Editing a nanobody against UDP-N-acetylglucosamine 2-epimerase

A cysteine in a loop near the target's N terminus lay at the heart of the site, with a run of small residues beside it and an aspartate-rich loop nearby. The target was UDP-N-acetylglucosamine 2-epimerase from Coriobacteriaceae, possibly a single domain of it, and the binder was a nanobody. All structures and outcomes described here were computed, and none was measured in an experiment.

Target sequence: MVDSIQDVCFAGDGRLRLLIVVGTRPEIIRLSEVIKKCRRHFDCLLAHTGQNYDYTLNGIFFRDLGLDDPDVYLDCAGDDLGSSIGNIIDRSYKLMAWVKPDALLVLGDTNSCLSAIPAKRLHIPIFHMEAGNRCR

Starting nanobody: QVQLQESGGGLVQPGGSLRLSCAASGSTSSIQTMGWYRQAPGKQREQVATISSNGRIEYADSVKGRFTISRDNAKNTVYLQMNSLKPEDTAVYYCNAVVRYGRRPKLQSWGQGTQVTVSS

Predicted complex (target, then binder):
Amino acid sequence: MVDSIQDVCFAGDGRLRLLIVVGTRPEIIRLSEVIKKCRRHFDCLLAHTGQNYDYTLNGIFFRDLGLDDPDVYLDCAGDDLGSSIGNIIDRSYKLMAWVKPDALLVLGDTNSCLSAIPAKRLHIPIFHMEAGNRCR
Amino acid sequence: QVQLQESGGGLVQPGGSLRLSCAASGSTSSIQTMGWYRQAPGKQREQVATISSNGRIEYADSVKGRFTISRDNAKNTVYLQMNSLKPEDTAVYYCNAVVRYGRRPKLQSWGQGTQVTVSS
Repeated sequence: MVDSIQDVCFAGDGRLRLLIVVGTRPEIIRLSEVIKKCRRHFDCLLAHTGQNYDYTLNGIFFRDLGLDDPDVYLDCAGDDLGSSIGNIIDRSYKLMAWVKPDALLVLGDTNSCLSAIPAKRLHIPIFHMEAGNRCR
Repeated sequence: QVQLQESGGGLVQPGGSLRLSCAASGSTSSIQTMGWYRQAPGKQREQVATISSNGRIEYADSVKGRFTISRDNAKNTVYLQMNSLKPEDTAVYYCNAVVRYGRRPKLQSWGQGTQVTVSS
């Protein structure tokens, strides 16, 4: 699924609305069990930044990890690092302004963590998962 | 695919009541949430009431205590009982379904809308 933020929605089923942002293979593998738990207990959206053109853009990658597909791909890869960083901030802002999550979850030592910048501006609570830490 | 058909709108005086119906057809077993949204002239579409497949209900603050959402699973139909109607409730009311097929992203289906007019 390509990039129409306007088509993205929470189920709206009364549970806490949690946005999770990932973008690289190490992030997705390290967070995979956390993502599964969060989807069971919360109304979740999973956003893939698309900051690299790699195998994690392939739906089979998510399926092989037992994960549901990302709800949106933000297509953040630019012509250089600066453009990619700018796209992450811009497109995650637009996503959060549209879907209005109750909280954002990111892995703290990654480019996906740049989404915390617009989350702070939108007053959305942020859960920073530290490198090496796992939500049990 | 899910198709939605609303009915029950109309003209009513302040303090009156209307009951909206929304019949779902197609792949209805995949519906996670159904509900009602409304759009007044010059305003953005807003959530009014939703009911999830597990029975959880949410209402907009502006309608709590006056509107009641319910569902008849046998008919795949949701209802919005609107009591104590106010001129501010005047809008086109849209039925909405949030649908999920397996592991894929959630999708929305919308009805065509039904006009509710509360005239003082």

Residues were numbered sequentially along each chain, without an antibody numbering scheme. The nanobody's CDR1 and CDR2 loops met the target between Ala11 and Arg17, while CDR3 reached from the target's Cys9 to its acidic loop of Asp68, Asp69 and Asp71. Each variant carried edits to the nanobody and was compared with the reference, the best design up to that point.

The first variant changed arginine 104 to tyrosine in CDR3, and predicted affinity decreased sharply. The arginine had only grazed the target's Asp69, yet the tyrosine variant could not be placed reliably on the target. So slight a contact did not explain the loss, though positive charge near the acidic loop may have mattered.

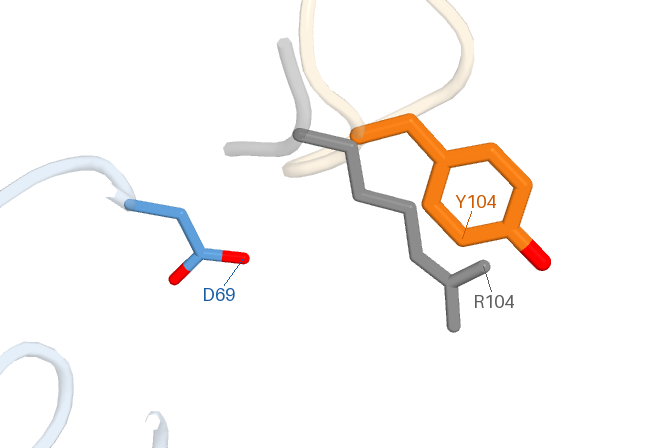
Arginine 104 to tyrosine, overlaid on the reference pose, with the old side chain in gray, the new one in orange and the target's Asp69 in blue. In every panel, a dashed line is a polar contact in that particular model; the text goes by what most predictions agree on, which may be fewer bonds.

Changing the neighboring arginine 103 to tryptophan also caused a large decrease in predicted affinity. Arg103 had rested against the target's Arg63 and Asp68, hydrogen bonded to the backbone of Leu67, and paired its own backbone with that of Asp69. No dependable binding mode remained, perhaps because the broad indole ring could not fit where the two backbones met.

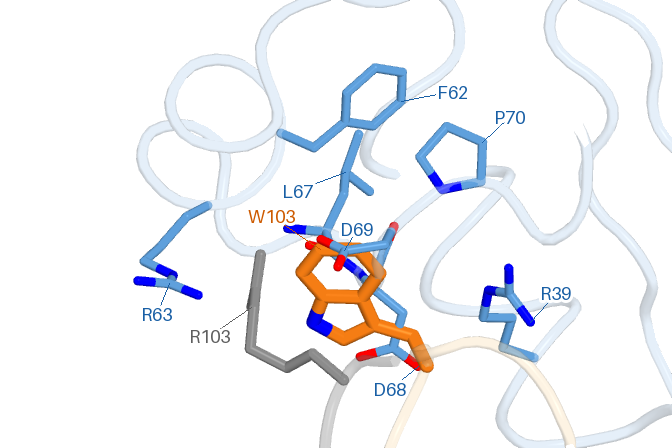
Arginine 103 to tryptophan, overlaid on the reference pose near the target's Arg63, Leu67, Asp68 and Asp69.

With arginine 100 to aspartate, also in CDR3, predicted affinity fell steeply. Arg100 had formed a salt bridge with the target's Asp68, despite lying near the target's positive Arg39. The variant's placement was uncertain, but reversing the charge probably turned attraction to Asp68 into repulsion.

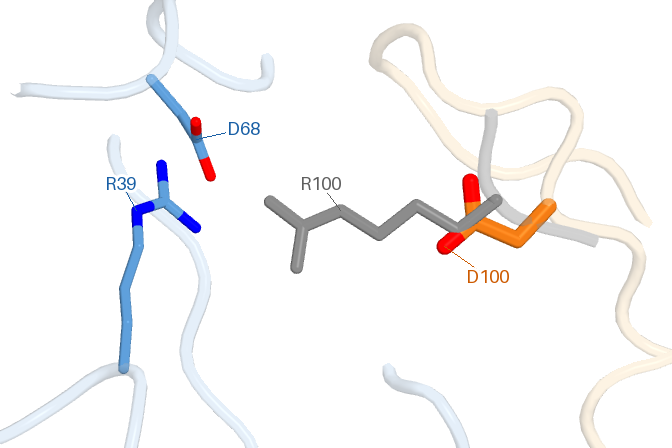
Arginine 100 to aspartate, with the target's Arg39 and Asp68.

Serine 52 to leucine in CDR2 came together with valine 98 to methionine in CDR3, and predicted affinity decreased greatly. Ser52 had sat against the target's Asp13, and Val98 against its Cys9 and Ala11. No convincing complex emerged. Both larger side chains could have crowded that loop, and their effects could not be separated.

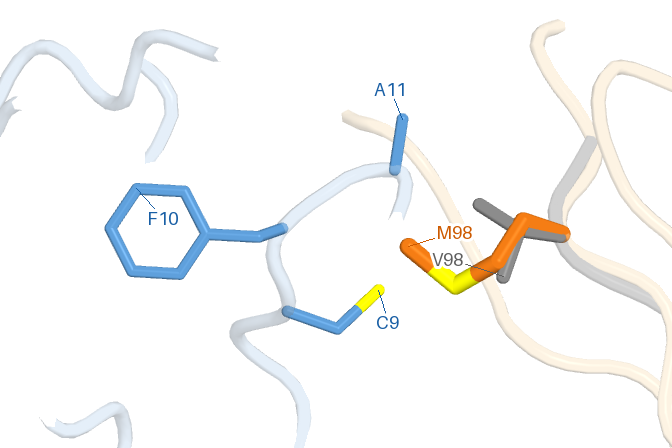
Valine 98 to methionine, overlaid on the reference pose beside the target's Cys9, Phe10 and Ala11.

Combining threonine 33 to serine in CDR1 with arginine 56 to histidine in CDR2 left predicted affinity essentially unchanged. Serine, which shares threonine's hydroxyl, kept the hydrogen bond to the target's Ala11 backbone. Arg56 had touched the target's Asp13 and like-charged Arg15, whereas histidine touched Asp13 and Gly14. The binder's Asn54 also gained a hydrogen bond to the Asp13 backbone. These shifts brought no net benefit, and neither edit was kept.

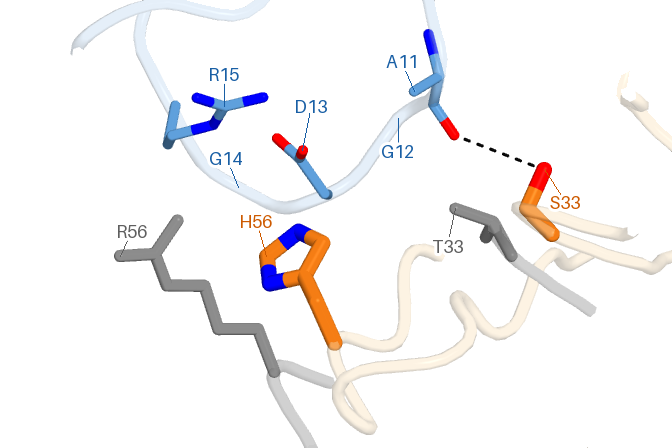
Arginine 56 to histidine and threonine 33 to serine, along the target's Ala11 to Arg15.

Serine 52 to lysine lowered predicted affinity drastically. The serine had lain against the target's Asp13, so a positive charge might have seemed a good match, but the variant found no reliable orientation. The position may have had too little room for a long side chain, whatever its charge.

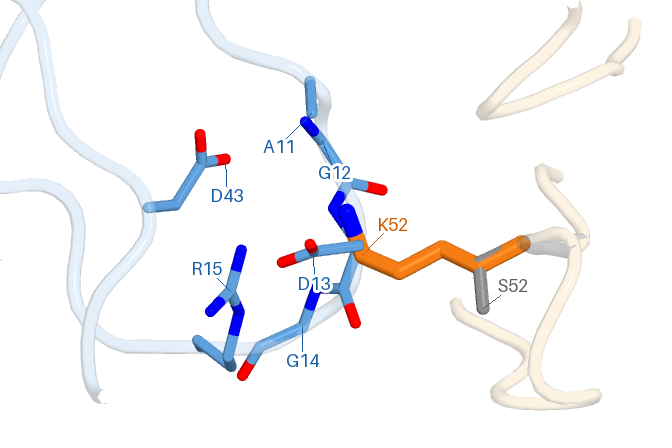
Serine 52 to lysine, overlaid on the reference pose near the target's Ala11 to Arg15 and Asp43.

After the CDR3 edit of lysine 106 to phenylalanine, predicted affinity was far lower. The lysine had stretched along the target's Cys9, Phe10 and Ala11, hydrogen bonded to the Cys44 backbone and formed a salt bridge with Asp71. A phenyl ring offers nonpolar surface but neither polar interaction, which plausibly explained why the complex was no longer well defined.

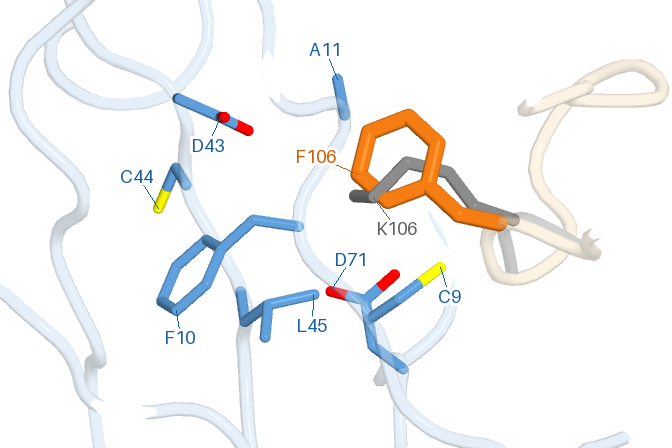
Lysine 106 to phenylalanine, with the target's Cys9, Phe10, Ala11, Cys44 and Asp71.

Valine 98 to phenylalanine produced a large decrease in predicted affinity. The compact valine had fitted against the target's Cys9 and Ala11, while the aromatic variant had no trustworthy placement. Extra hydrophobic bulk helps only where there is space, and here there seemed to be little.

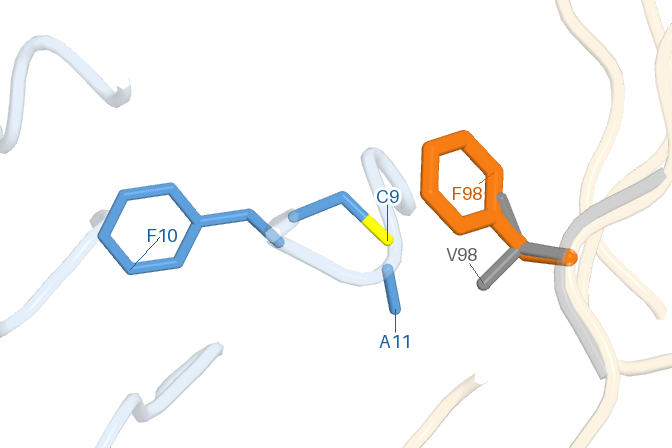
Valine 98 to phenylalanine, overlaid on the reference pose beside the target's Cys9, Phe10 and Ala11.

The next variant paired threonine 33 to leucine with glutamate 58 to leucine, and predicted affinity dropped heavily. Thr33 had hydrogen bonded to the target's Ala11 backbone. Glu58, in CDR2, had bonded to the target's Gly14 backbone and formed a salt bridge with Arg17. Leucine side chains can make none of these interactions, so either edit might have accounted for the loss of a clear binding mode.

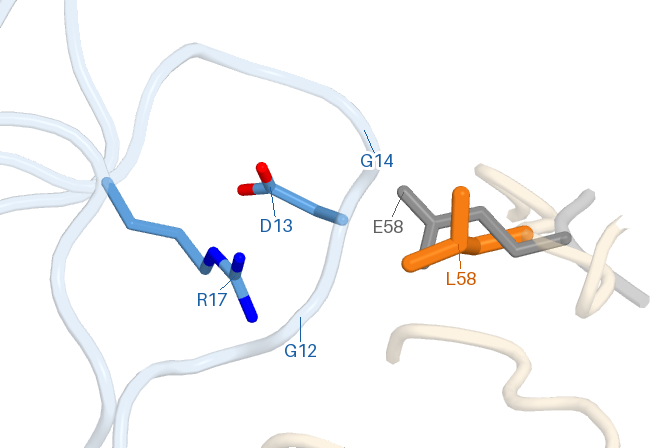
Glutamate 58 to leucine, with the target's Gly12, Asp13, Gly14 and Arg17.

Arginine 103 to asparagine decreased predicted affinity. Asparagine preserved the backbone pairing with the target's Asp69 and the contact with Asp68, but no longer touched Arg63 or bonded to the Leu67 backbone. Those losses may have contributed, although a change in the flexibility of CDR3 was also possible.

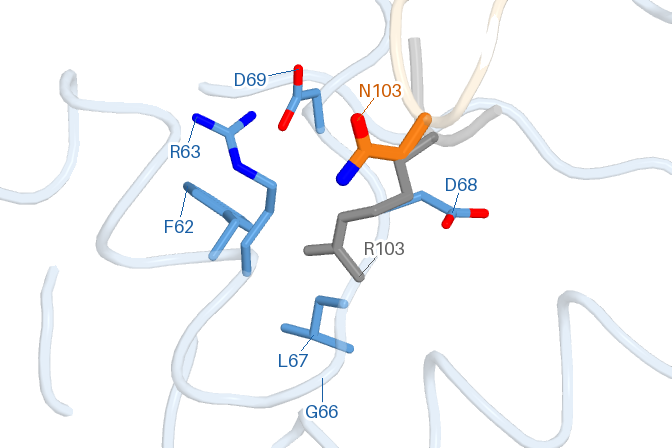
Arginine 103 to asparagine, with the target's Arg63, Leu67, Asp68 and Asp69.

When arginine 56 to aspartate accompanied arginine 103 to tryptophan, predicted affinity decreased sharply. Aspartate could in principle have complemented the target's Arg15, which Arg56 had lain against, but there was no credible complex in which to check. The tryptophan had been very damaging alone, so this variant revealed little about position 56.

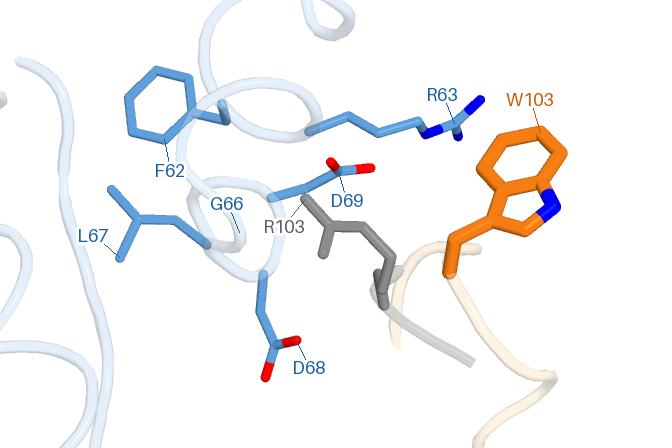
Arginine 103 to tryptophan, overlaid on the reference pose near the target's Phe62, Arg63 and Gly66 to Asp69.

Arginine 56 to asparagine increased predicted affinity. The position gave up its contact with the target's Arg15, settled against Asp13 and Gly14, and hydrogen bonded to the Gly12 backbone. The binder's Asn54 again bonded to the Asp13 backbone. Relief of charge repulsion probably helped, but the earlier histidine variant had shared that relief and the Asn54 bond without a gain. The Gly12 bond may have made the difference, unless the accompanying serine had masked a benefit from histidine. The Asn56 variant became the reference.

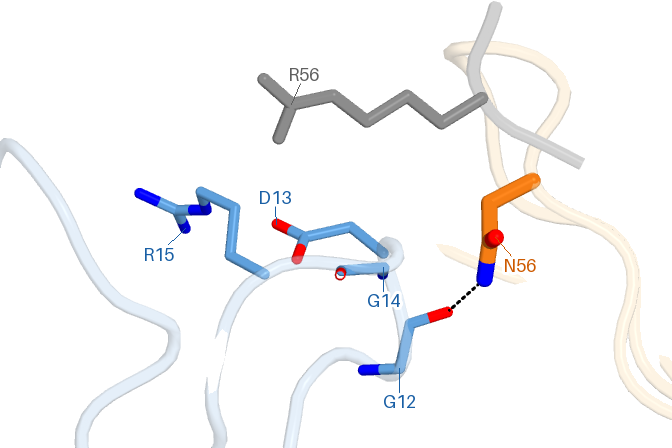
Arginine 56 to asparagine, with the target's Gly12, Asp13, Gly14 and Arg15.

On that background, asparagine 56 to tyrosine and glutamine 108 to lysine together raised predicted affinity further. Tyrosine lost the bond to the target's Gly12 but stayed against Asp13 and Gly14, where glycine's lack of a side chain may have suited a flat ring. Lys108, in CDR3, touched the target's Cys9 as glutamine had, and the binder's Arg103 came close to the like-charged Arg63 of the target. The contacts did not clearly explain the gain, and neither edit could be credited alone. Both were carried into the new reference.

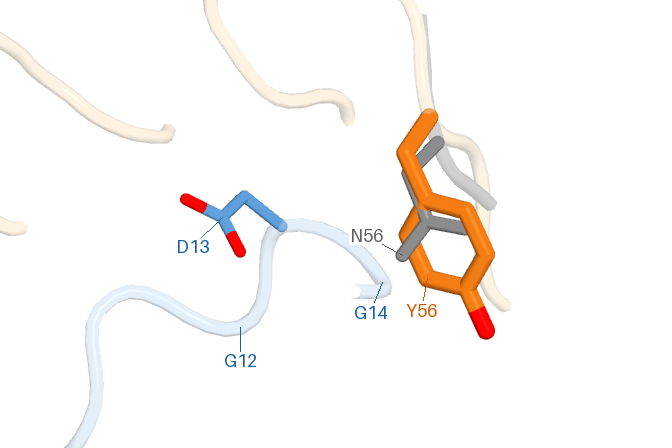
Asparagine 56 to tyrosine, with the target's Gly12, Asp13 and Gly14.

Proline 105 to threonine in CDR3 sent predicted affinity far below that of the reference. Proline had leaned on the target's Asp71, and with threonine the nanobody's position became uncertain. Because proline restricts the backbone, it may have held the binder's Arg103 and Lys106 in place for their own contacts.

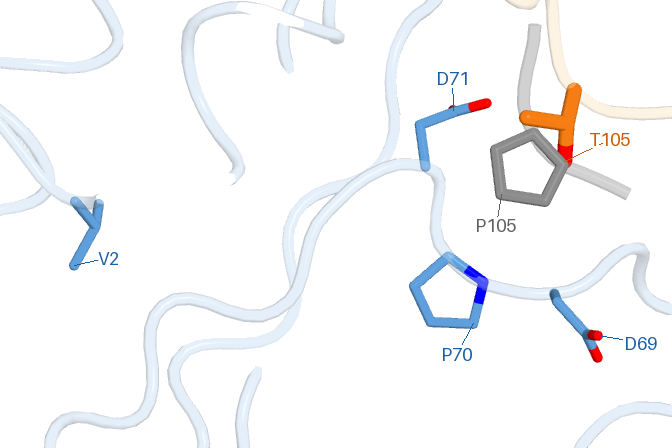
Proline 105 to threonine, with the target's Val2, Asp69, Pro70 and Asp71.

Arginine 100 to lysine brought an increase in predicted affinity. Lysine lay less snugly against the target's Asp68 but kept the salt bridge, and its charge was no longer close to the target's Arg39. Together with the aspartate result, this suggested that the position needed a positive charge that could reach Asp68 while avoiding Arg39. Lys100 joined Tyr56 and Lys108 in the reference.

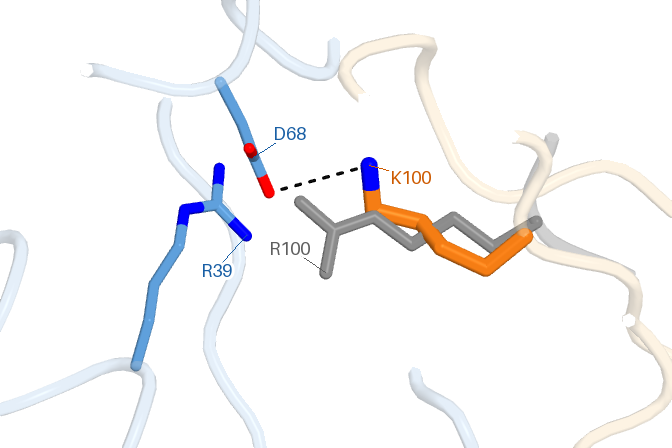
Arginine 100 to lysine, with the target's Arg39 and Asp68.

With threonine 33 to phenylalanine, predicted affinity decreased greatly. The edit removed the hydroxyl that could bond to the target's Ala11 backbone and added a large ring, leaving no well-supported complex. Serine had been tolerated and the leucine-containing variant had not, so a small hydroxyl-bearing side chain appeared to suit this position.

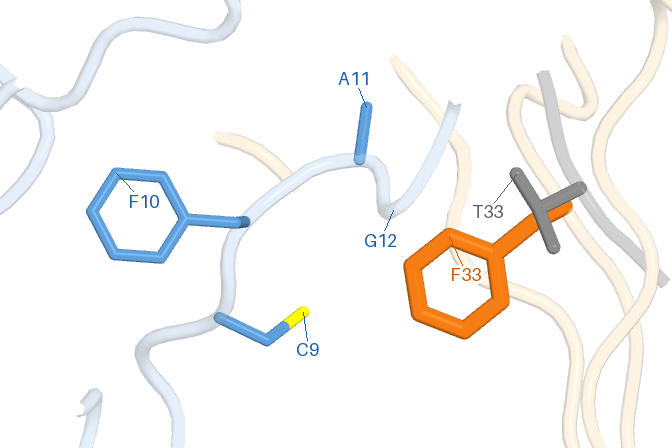
Threonine 33 to phenylalanine, with the target's Cys9 to Gly12.

Changing tyrosine 56 to leucine reduced predicted affinity. Leucine still touched the target's Asp13 but lost the contact with Gly14. A branched aliphatic side chain probably covered this stretch of backbone less well than the flat ring, and tyrosine was retained.

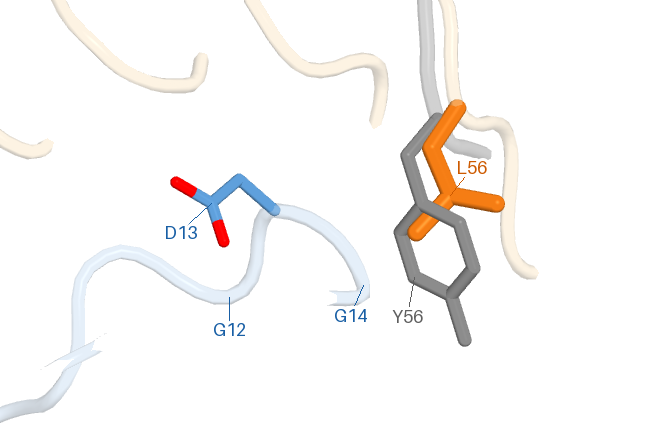
Tyrosine 56 to leucine, with the target's Gly12, Asp13 and Gly14.

Arginine 103 to proline made no appreciable difference to predicted affinity. Proline kept the contact with the target's Asp68 and the backbone pairing with Asp69. It lost the Arg63 contact, the Leu67 hydrogen bond and a salt bridge that arginine made with Asp69 in this reference. Since asparagine had kept the same contacts as proline and fared worse against its own reference, proline's rigidity may have offset the losses. The edit was not adopted.

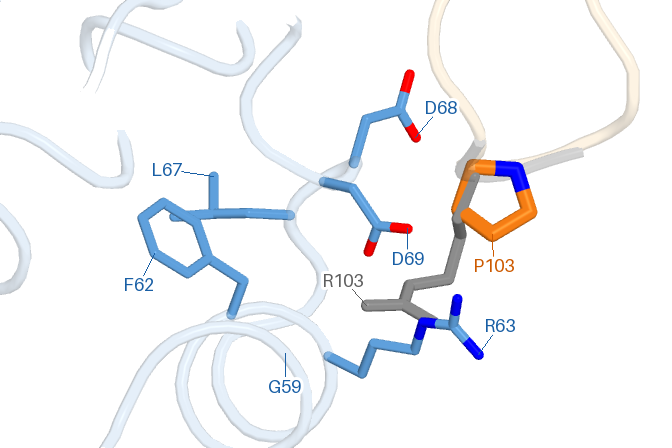
Arginine 103 to proline, with the target's Arg63, Leu67, Asp68 and Asp69.

The best design overall differed from the start by arginine 56 to tyrosine, arginine 100 to lysine and glutamine 108 to lysine. Its predicted affinity was far higher than that of the starting nanobody, and its interface was modelled with confidence.

Final nanobody: QVQLQESGGGLVQPGGSLRLSCAASGSTSSIQTMGWYRQAPGKQREQVATISSNGYIEYADSVKGRFTISRDNAKNTVYLQMNSLKPEDTAVYYCNAVVKYGRRPKLKSWGQGTQVTVSS

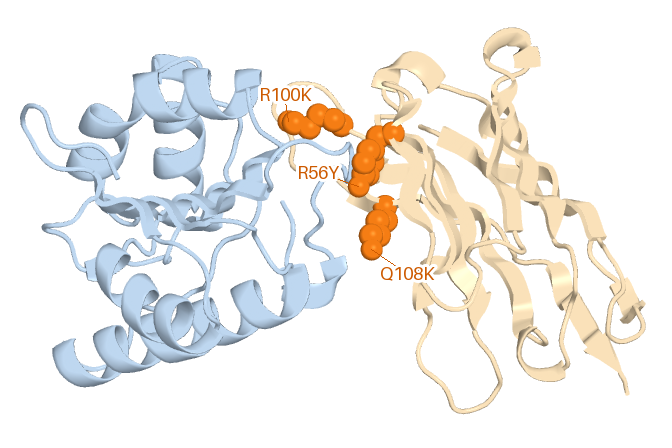
The whole final complex, with the target in pale blue, the binder in pale orange and the side chains that differ from the start as orange spheres.

Along the target's Cys9 to Arg17 stretch, the predictions favored compact side chains and hydrogen bonds to the backbone. On the binder, that meant threonine or serine at 33, serine at 52 and valine at 98, with Asn54 bonding to the target's Asp13 and Glu58 pairing with its Arg17. Binder position 56 was more accommodating: asparagine improved on arginine, and tyrosine did best, in company with lysine at 108.

Toward the acidic loop, the predictions favored a positively charged CDR3 with its shape preserved. Lys100 supplied the salt bridge to the target's Asp68, Pro105 rested on its Asp71, and Lys106 reached along its Cys9 loop to the Cys44 backbone. Arginine or proline served at binder position 103, pairing backbones with the target's Asp69. The changes to avoid were added bulk at 33, 52 and 98, aromatic rings at 103, 104 and 106, a negative charge at 100, and loss of the proline at 105.